# Designing a minibinder against a sugar-transport EIIA domain

A histidine sits in a loop at the heart of this binding site, with greasy side chains nearby and charged ones around the edge. It belongs to the EIIA 2 component of the phosphoenolpyruvate-dependent sugar phosphotransferase system from Bacillota. The structures here are computed, so every effect on binding is a prediction rather than a measurement.

Target sequence: MRRLEMKTRYLVIHGTADNNEQAIKLCGEALYKAGIVSENFGDLCAKRERDFPTGLPTEIPTAIPHVKDEGITENAICLLKLNHPVTFKRLDDDTEEVKTDMIFNLAIRDADEHLAVLQKMMAFLNNPEVLTKCKKLSNEETEVYLQEQLES

Starting 90-residue minibinder: MEEGLTEEEKEEIKKEIVEEIENVIDELIEIVEEYADEENEVVQLIKKAKRVLRRIYEERPPLDAVIIAAYYLKGLAINETRDFLREVLQ

Modelled complex:
């Protein structure tokens, strides 16, 4: 059977969280309700975050919680836009922190089939102009924008 | 033949990505060092990005984690170099 190009799903949600683990679990719940991940995915991401932090100290800080899990059924990115920033330890230095109101929870089933999306995602996160636009757009507009930017 | 990548092929890709990006970072260090000594905070930050990448790779993460770390740290090094040059060449 000929393999079709796999598509990434984009979910954009809005919410409030008291800390980074609560924010991660909000994303995991959204992914679970969409049928993309197992019920405990947010807990697994939060656990990994404690050991391998994902805070990015870019001009507009973000975080990219992720975990390898066999329960992931398709590739997805859940962007949580927070009412108030939460603190993440930095990916490049776990003795330092960033505060961010934009959490990109990644569900990666098969990285080799989505290499181009991941590469574009990392460049996207280093670009303050596109992140500023994500903050200004509605959630539905942000979903379209992410697909356009990461899959063009 | 198998579809998808074998574990050996994934390991080779991880190694190639890390080495390629370490080379890019080394070139960025050389550029900054035309205008600053090795004690400069930008030089130190870019060198740290290289050390972080190597450390992550040596922890034997899955391929997706290597891709994420490598391309993020490359972008960080490029942005720091660009911002530094903008300041010293103004």
């Amino acid at each position: 059977m000929r393999r079709l190009e796999m598509k990434t799903r984009y979910l954009v949600i809005h919410g409030t969280a008291d800390n980074n683990e609560q924010a991660i679990k909000l994303c995991g719940e959204a992914l679970y309700k969409a049928g993309i991940v197992s019920e405990n995915f947010g807990d697994l991401c939060a656990k990994r975050e404690r050991d391998f932090p994902t805070g990015l100290p870019t001009e507009i800080p973000t975080a990219i919680p992720h975990v390898k899990d066999e329960g992931i059924t398709e590739n997805a990115i859940c962007l949580l836009k927070l009412n108030h920033p939460v603190t993440f330890k930095r990916l490049d230095d776990d003795t330092e922190e960033v505060k961010t109101d934009m959490i990109f929870n990644l569900a990666i089933r098969d990285a080799d089939e989505h290499l181009a999306v991941l590469q574009k995602m990392m460049a996207f996160l280093n670009n303050p102009e596109v992140l500023t636009k994500c903050k200004k757009l509605s959630n539905e507009e942000t979903e379209v924008y992410l697909q356009e930017q990461l899959e063009s | 033949m198998e579809e998808g990548l074998t574990e050996e092929e994934k390991e080779e890709i991880k190694k190639e990505i890390v080495e390629e990006i370490e080379n890019v970072i080394d070139e960025l260090i050389e550029i900054v060092e035309e205008y600053a000594d090795e004690e400069n905070e930008v030089v130190q930050l870019i060198k740290k990005a290289k050390r972080v990448l190597r450390r992550i790779y040596e922890e034997r993460p899955p391929l997706d984690a290597v891709i994420i770390a490598a391309y993020y740290l490359k972008g960080l090094a490029i942005n720091e170099t660009r911002d530094f040059l903008r300041e010293v060449l103004q």

The binder leads with helix 3. Its Ile68 meets that histidine, target His66, along with Ile64 and Met122, while binder Ile67, Tyr71 and Tyr72 cover neighboring surface. Helix 2 lies against the target loop carrying Leu91, Asp92 and Asp93. Each mutant is compared with the baseline, the best design up to that point.

## G4A and L5E

This pair in the binder's N-terminal loop is predicted to weaken binding. In the baseline, Gly4 grazes target Asp112 and Leu5 rests against it, but the mutant cannot be placed reliably. Glutamate would bring a negative charge next to that aspartate, and alanine restricts the backbone more than glycine. Either could contribute.

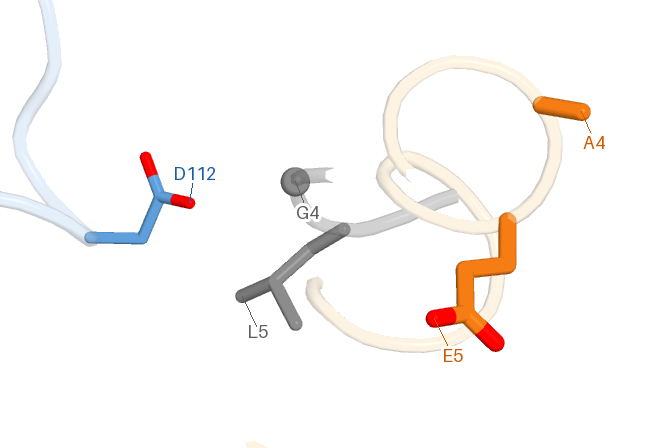
G4A and L5E near target Asp112, overlaid on the earlier pose, with old side chains gray, new ones orange and target residues blue. Only one of the repeated predictions is pictured each time, with dashes for its possible hydrogen bonds; the description keeps to bonds found in a majority of the models.

## Y72L

Y72L, in helix 3, is expected to reduce affinity sharply. Tyr72 lies against target Leu56, and with leucine in its place the binder finds no dependable orientation. Leucine is still hydrophobic, so the likely loss is the reach and flat face of the aromatic ring.

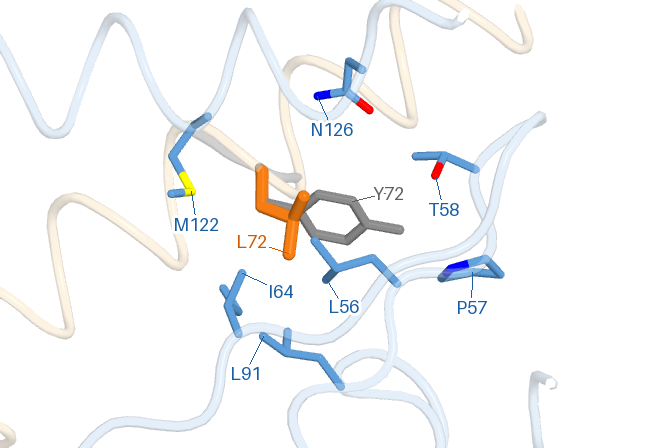
Y72L overlaid on the earlier pose, near target Leu56, Pro57, Thr58 and Met122.

## I56Y and D64N

The I56Y/D64N mutant is a poorer predicted binder. Ile56, in helix 2, normally touches target Leu91, and Asp64, in helix 3, sits against target Ile108 and Ala111. The mutant's placement is uncertain, leaving open whether the added bulk or the removed charge matters more.

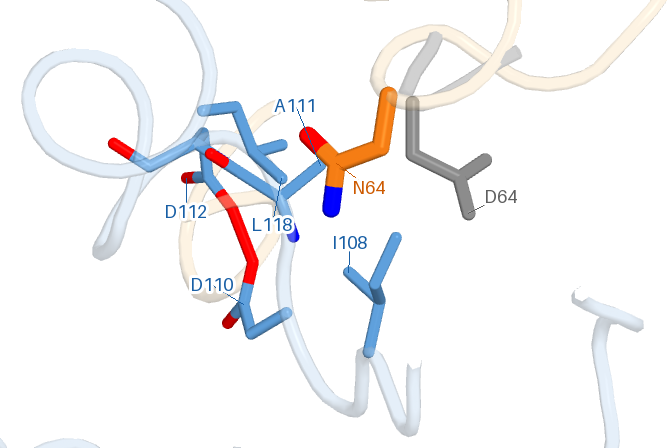
D64N overlaid on the earlier pose, near target Ile108, Ala111 and Asp112.

## E59I

Predicted binding weakens greatly with E59I in helix 2. Glu59 only brushes target Phe52, and isoleucine might seem a better partner for an aromatic ring. Yet no trustworthy complex emerges, and so faint a contact does not explain why.

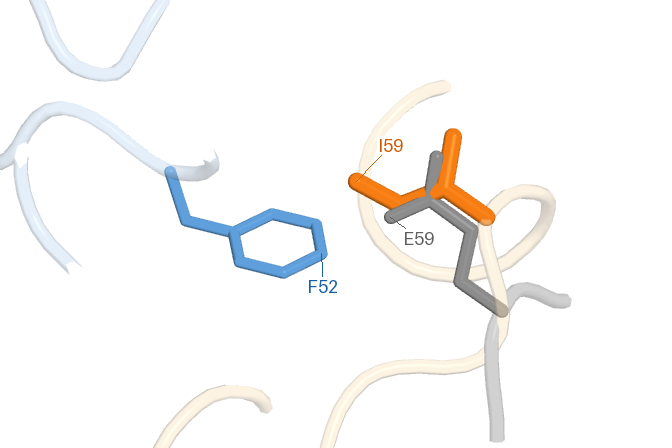
E59I beside target Phe52.

## L5N and Y72L

Combining L5N in the N-terminal loop with Y72L is expected to reduce affinity. The mutations alter the side chains resting on target Asp112 and Leu56, respectively, and the binding mode becomes unclear. The drop is milder than for Y72L alone, though without a reliable structure it is hard to say what asparagine does.

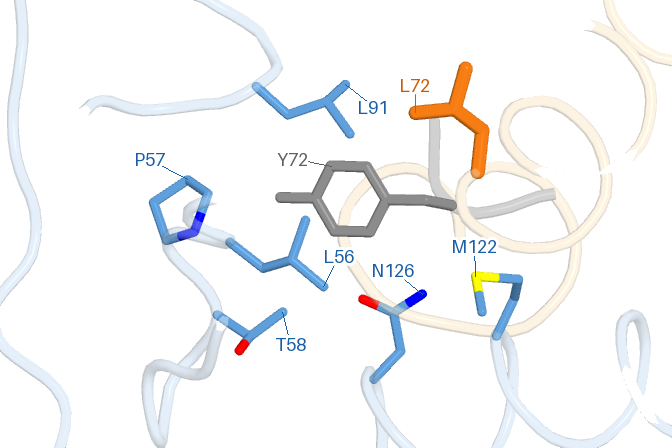
Y72L from the double mutant, overlaid on the earlier pose near target Leu56, Pro57 and Thr58.

## L73R

L73R, in helix 3, makes a much poorer predicted binder. Leu73 sits just within reach of target Asp92, so arginine could in principle form a salt bridge. Instead, the mutant has no well-defined position on the target. A nearby opposite charge is evidently not enough to make a substitution pay.

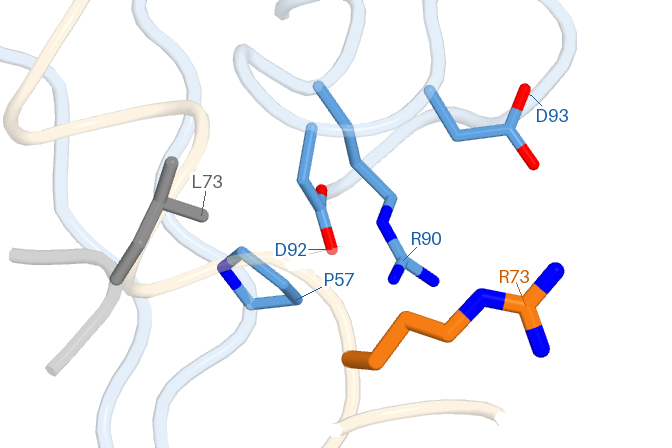
L73R overlaid on the earlier pose, near target Arg90, Asp92 and Asp93.

## I67V

Trimming this helix 3 side chain with I67V is predicted to strengthen binding substantially. Ile67 touches target Leu115 and Leu118, whereas Val67 keeps only Leu115, and the whole binder shifts. Binder Leu63 now meets Leu115 too, and binder Asp64 gains a salt bridge to target Arg48 and a hydrogen bond to His66. Binder Val52 slips away from target Asp92.

Valine is just one methylene smaller than isoleucine. That difference plausibly lets the helix settle where its other side chains find better partners. I67V enters the baseline.

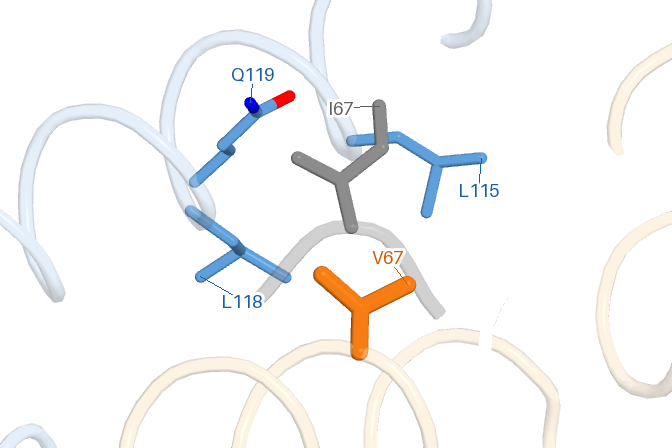
I67V beside target Leu115, Leu118 and Gln119.

## E3K and L73R

Together, E3K in the N-terminal loop and L73R are expected to reduce affinity considerably. Glu3 and Leu73 make only glancing contact with target Ala111 and Asp92, respectively, and the mutant cannot be positioned with confidence. L73R has already fared badly alone, so this says little about lysine.

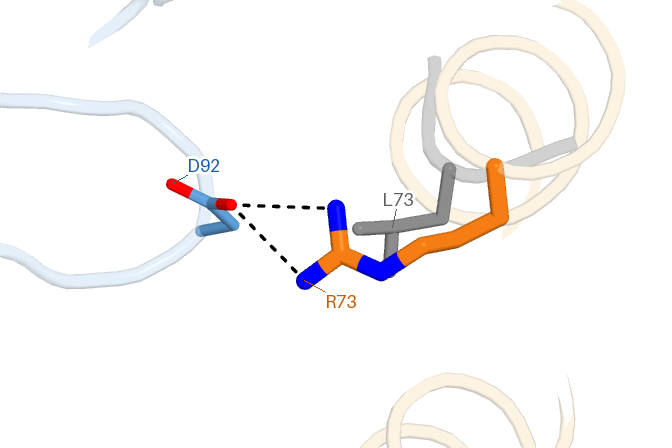
L73R from the double mutant, beside target Asp92.

## E3D and V52T

The E3D/V52T mutant is a better predicted binder. Where Glu3 skims target Ala111, the shorter Asp3 sits against it and forms a salt bridge with target Lys68. In helix 2, Thr52 restores the contact with target Asp92 that valine had largely lost.

Threonine is shaped like valine but carries a hydroxyl, which may suit an acidic neighbor better. Either mutation could account for the gain, and both join the baseline.

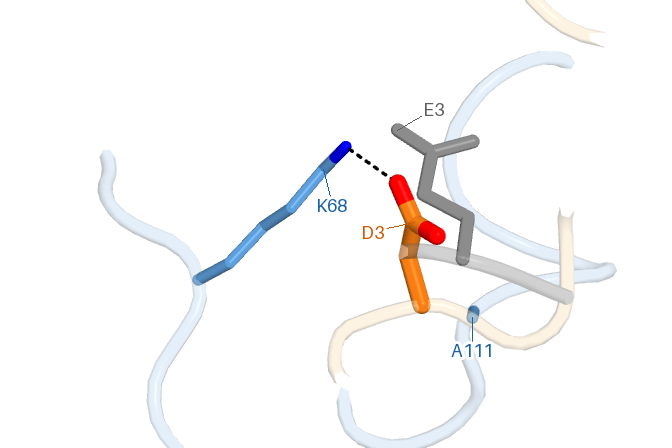
E3D beside target Lys68 and Ala111.

## L63Y

L63Y, in helix 3, is predicted to weaken binding. Leu63 fits against target Leu115, while tyrosine only grazes Leu115 and His114. Binder Ile17 picks up a contact with Leu115, but the salt bridge from binder Asp3 to target Lys68 disappears. The larger ring seems to fit this spot less well than leucine.

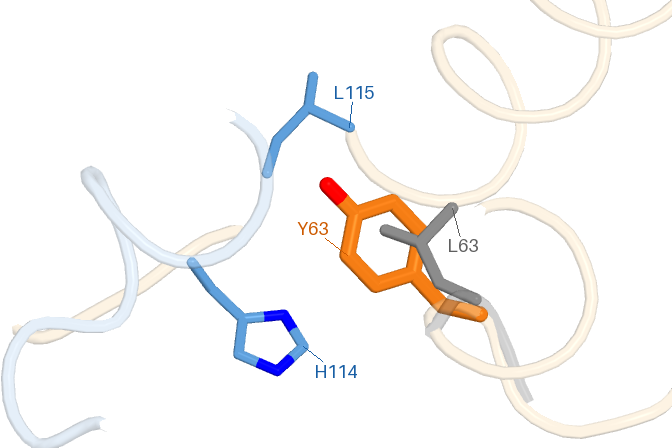
L63Y beside target His114 and Leu115.

## I13F and A69Y

Expected affinity falls steeply with I13F in helix 1 and A69Y in helix 3. Both turn marginal contacts into closer ones, Phe13 with target Leu115 and Tyr69 with target Leu91. The binder also moves, bringing its Ile68 against target His66.

The cost appears elsewhere. Binder Asp3 loses its salt bridge, Arg55 loses a hydrogen bond to the backbone of target Asp92, and Ile56 leaves that same aspartate. One or both rings may be pushing the binder out of a better arrangement.

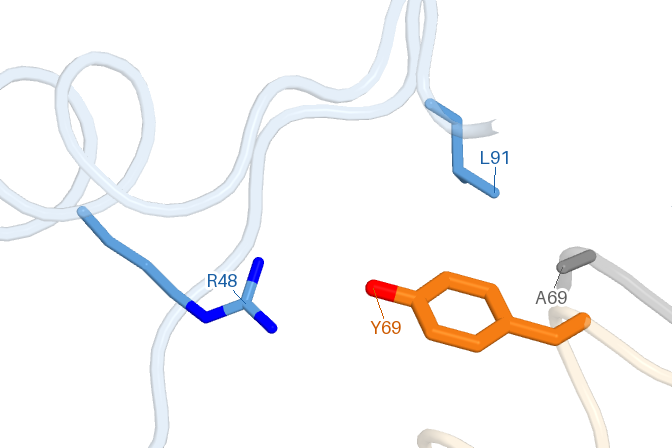
A69Y beside target Arg48 and Leu91.

## Y72L with Asp3, Thr52 and Val67

On this baseline, Y72L is predicted to weaken binding severely, and this time there is a structure to read. Tyr72 spans target Leu56, Pro57, Thr58, Leu91 and Asp92, but leucine reaches only Leu56 and Leu91. Binder Pro61 and Pro62 also leave target Phe52, and the Asp3 salt bridge breaks. The ring appears to support the interface well beyond its own neighbors.

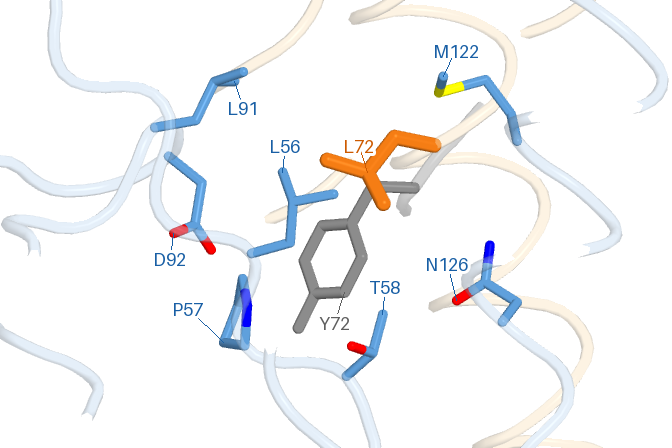
Y72L among target Leu56, Pro57, Thr58, Leu91 and Asp92.

## Y72L and L73F

The Y72L/L73F mutant is a far poorer predicted binder. It gives up the tyrosine that covers target Leu56, Pro57 and Thr58, and adds a ring at a position on the fringe of target Asp92. No convincing complex results, so an aromatic next door does not appear to replace Tyr72.

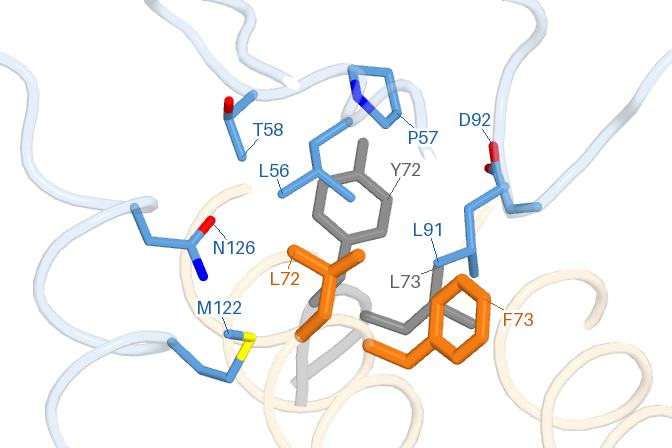
Y72L and L73F near target Leu56, Pro57, Thr58 and Asp92.

## Y71D and L73S

These helix 3 mutations are expected to reduce affinity. Tyr71 lies across target Gln119 and Met122, which the short, charged aspartate scarcely reaches. Ser73, like leucine, remains at the edge of target Asp92.

Binder Lys48 gains a salt bridge to target Glu96, and Thr52 gains a hydrogen bond to the Asp92 backbone and a contact with Asp93. However, binder Arg55 loses its hydrogen bond, Ile68 leaves target Ile64, and Tyr72 leaves target Thr58. The new peripheral contacts apparently cannot repay the lost central packing, though the two mutations' effects are not separated.

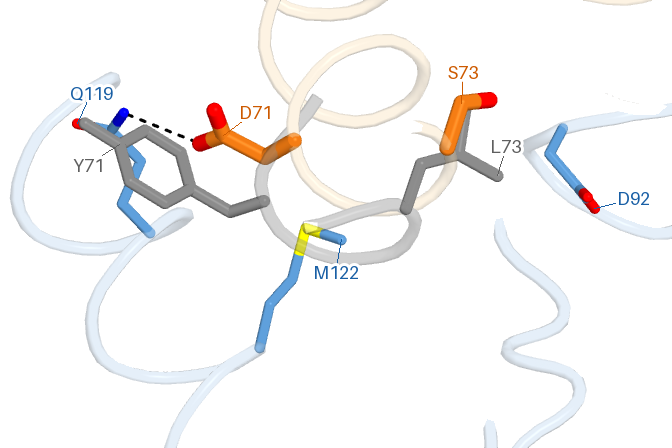
Y71D and L73S near target Gln119, Met122 and Asp92.

## A65I and L73F

A65I and L73F, both in helix 3, are expected to enhance affinity. Ala65 hardly reaches target Arg48 and Phe52, while isoleucine nestles against Phe52 and Leu91, a natural setting for a branched hydrophobic side chain. Phe73 makes fuller contact with target Asp92 than leucine does.

The gain comes despite the loss of binder Arg55's hydrogen bond, Pro61's contact with target Phe52 and Tyr72's with target Leu56. Neither mutation is tested alone, so the credit goes to the pair, and both are carried forward.

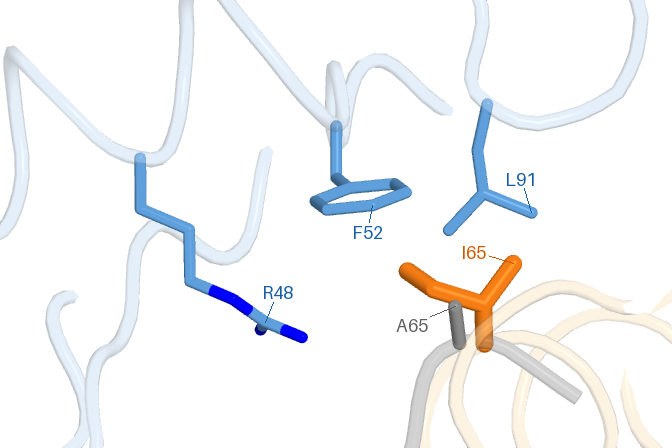
A65I beside target Arg48, Phe52 and Leu91.

## M1P and E2P

Placing M1P and E2P at the binder's N-terminus is predicted to weaken binding. Met1 and Glu2 lightly touch target Lys68, and neither proline keeps a lasting contact. Stiffening the tail or removing an acid near that lysine could matter, but such light contacts offer no firm explanation.

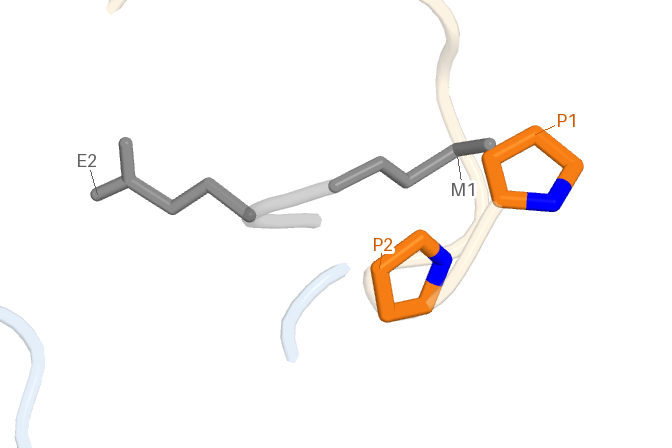
M1P and E2P, with the old binder overlaid on the new pose and no target residue close enough to draw.

## I25L and Y72L

Pairing I25L in helix 1 with Y72L gives a much poorer predicted binder, whose placement is unresolved. Ile25 makes no consistent contact with the target, whereas Tyr72 now rests on target Pro57, Thr58 and Met122. Given how Y72L behaves alone, the missing ring is the likelier cause.

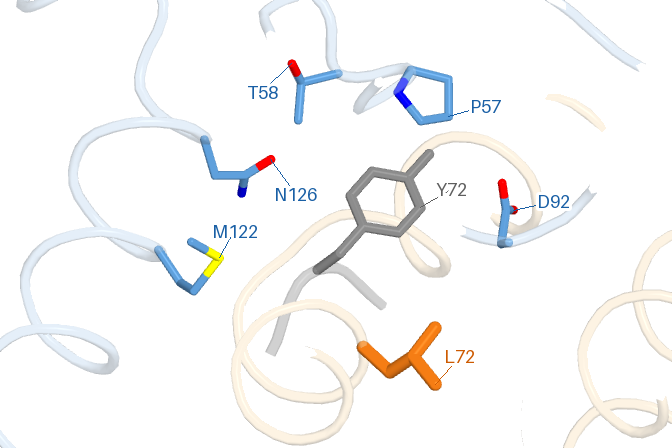
Y72L from the double mutant, near target Pro57, Thr58 and Met122.

## Y72L with Ile65 and Phe73

By itself on this baseline, Y72L is expected to reduce affinity drastically. Without tyrosine against target Pro57, Thr58 and Met122, the binder has no reliable seat. The added packing from Ile65 and Phe73 does not seem to make the ring dispensable.

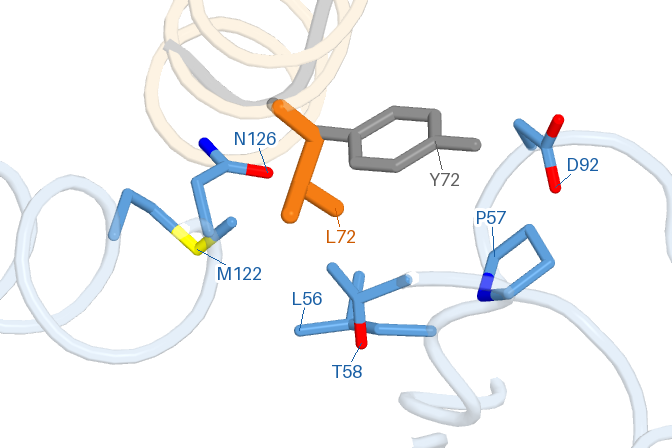
Y72L overlaid on the earlier pose, near target Pro57, Thr58 and Met122.

## What this target wants

The best design carries E3D, V52T, A65I, I67V and L73F. It is a far better predicted binder than the starting design, and its interface is modeled with confidence.

Final sequence: MEDGLTEEEKEEIKKEIVEEIENVIDELIEIVEEYADEENEVVQLIKKAKRTLRRIYEERPPLDIVVIAAYYFKGLAINETRDFLREVLQ

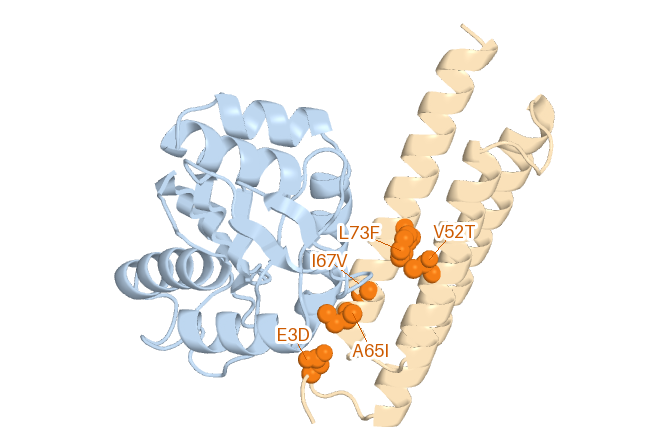
The final complex, with the target pale blue, the binder pale orange and side chains that differ from the start shown as orange spheres.

The predictions favor a hydrophobic face on helix 3, anchored by tyrosines. Binder Tyr72 covers target Pro57, Thr58 and Met122, and replacing it with leucine is unfavorable in every background tried. Tyr71 lies on target Met122 and hydrogen-bonds to Gln119 and, through its backbone, Asn126. Binder Ile68 occupies the patch formed by target Ile64, Leu91, Leu118 and Met122.

Around this core, size matters. Against target Leu115, the models prefer valine to isoleucine at binder position 67 and leucine to tyrosine at 63. There is room to grow at 65 and 73, where isoleucine and phenylalanine together reach target Phe52, Leu91 and Asp92.

At the rim, the favored design pairs acids with the target's bases: binder Asp3 with Lys68, and binder Asp64 with Arg48, plus a hydrogen bond to His66. Binder Asn79 adds a hydrogen bond to the backbone of target Asn126.

The predictions argue against shrinking the tyrosines, arginine at 73, isoleucine at 59, a pair of prolines at the N-terminus, and bulky rings at 13 and 69 together. Above all, they favor side chains that let the whole helix sit well, even when that means giving up a local contact.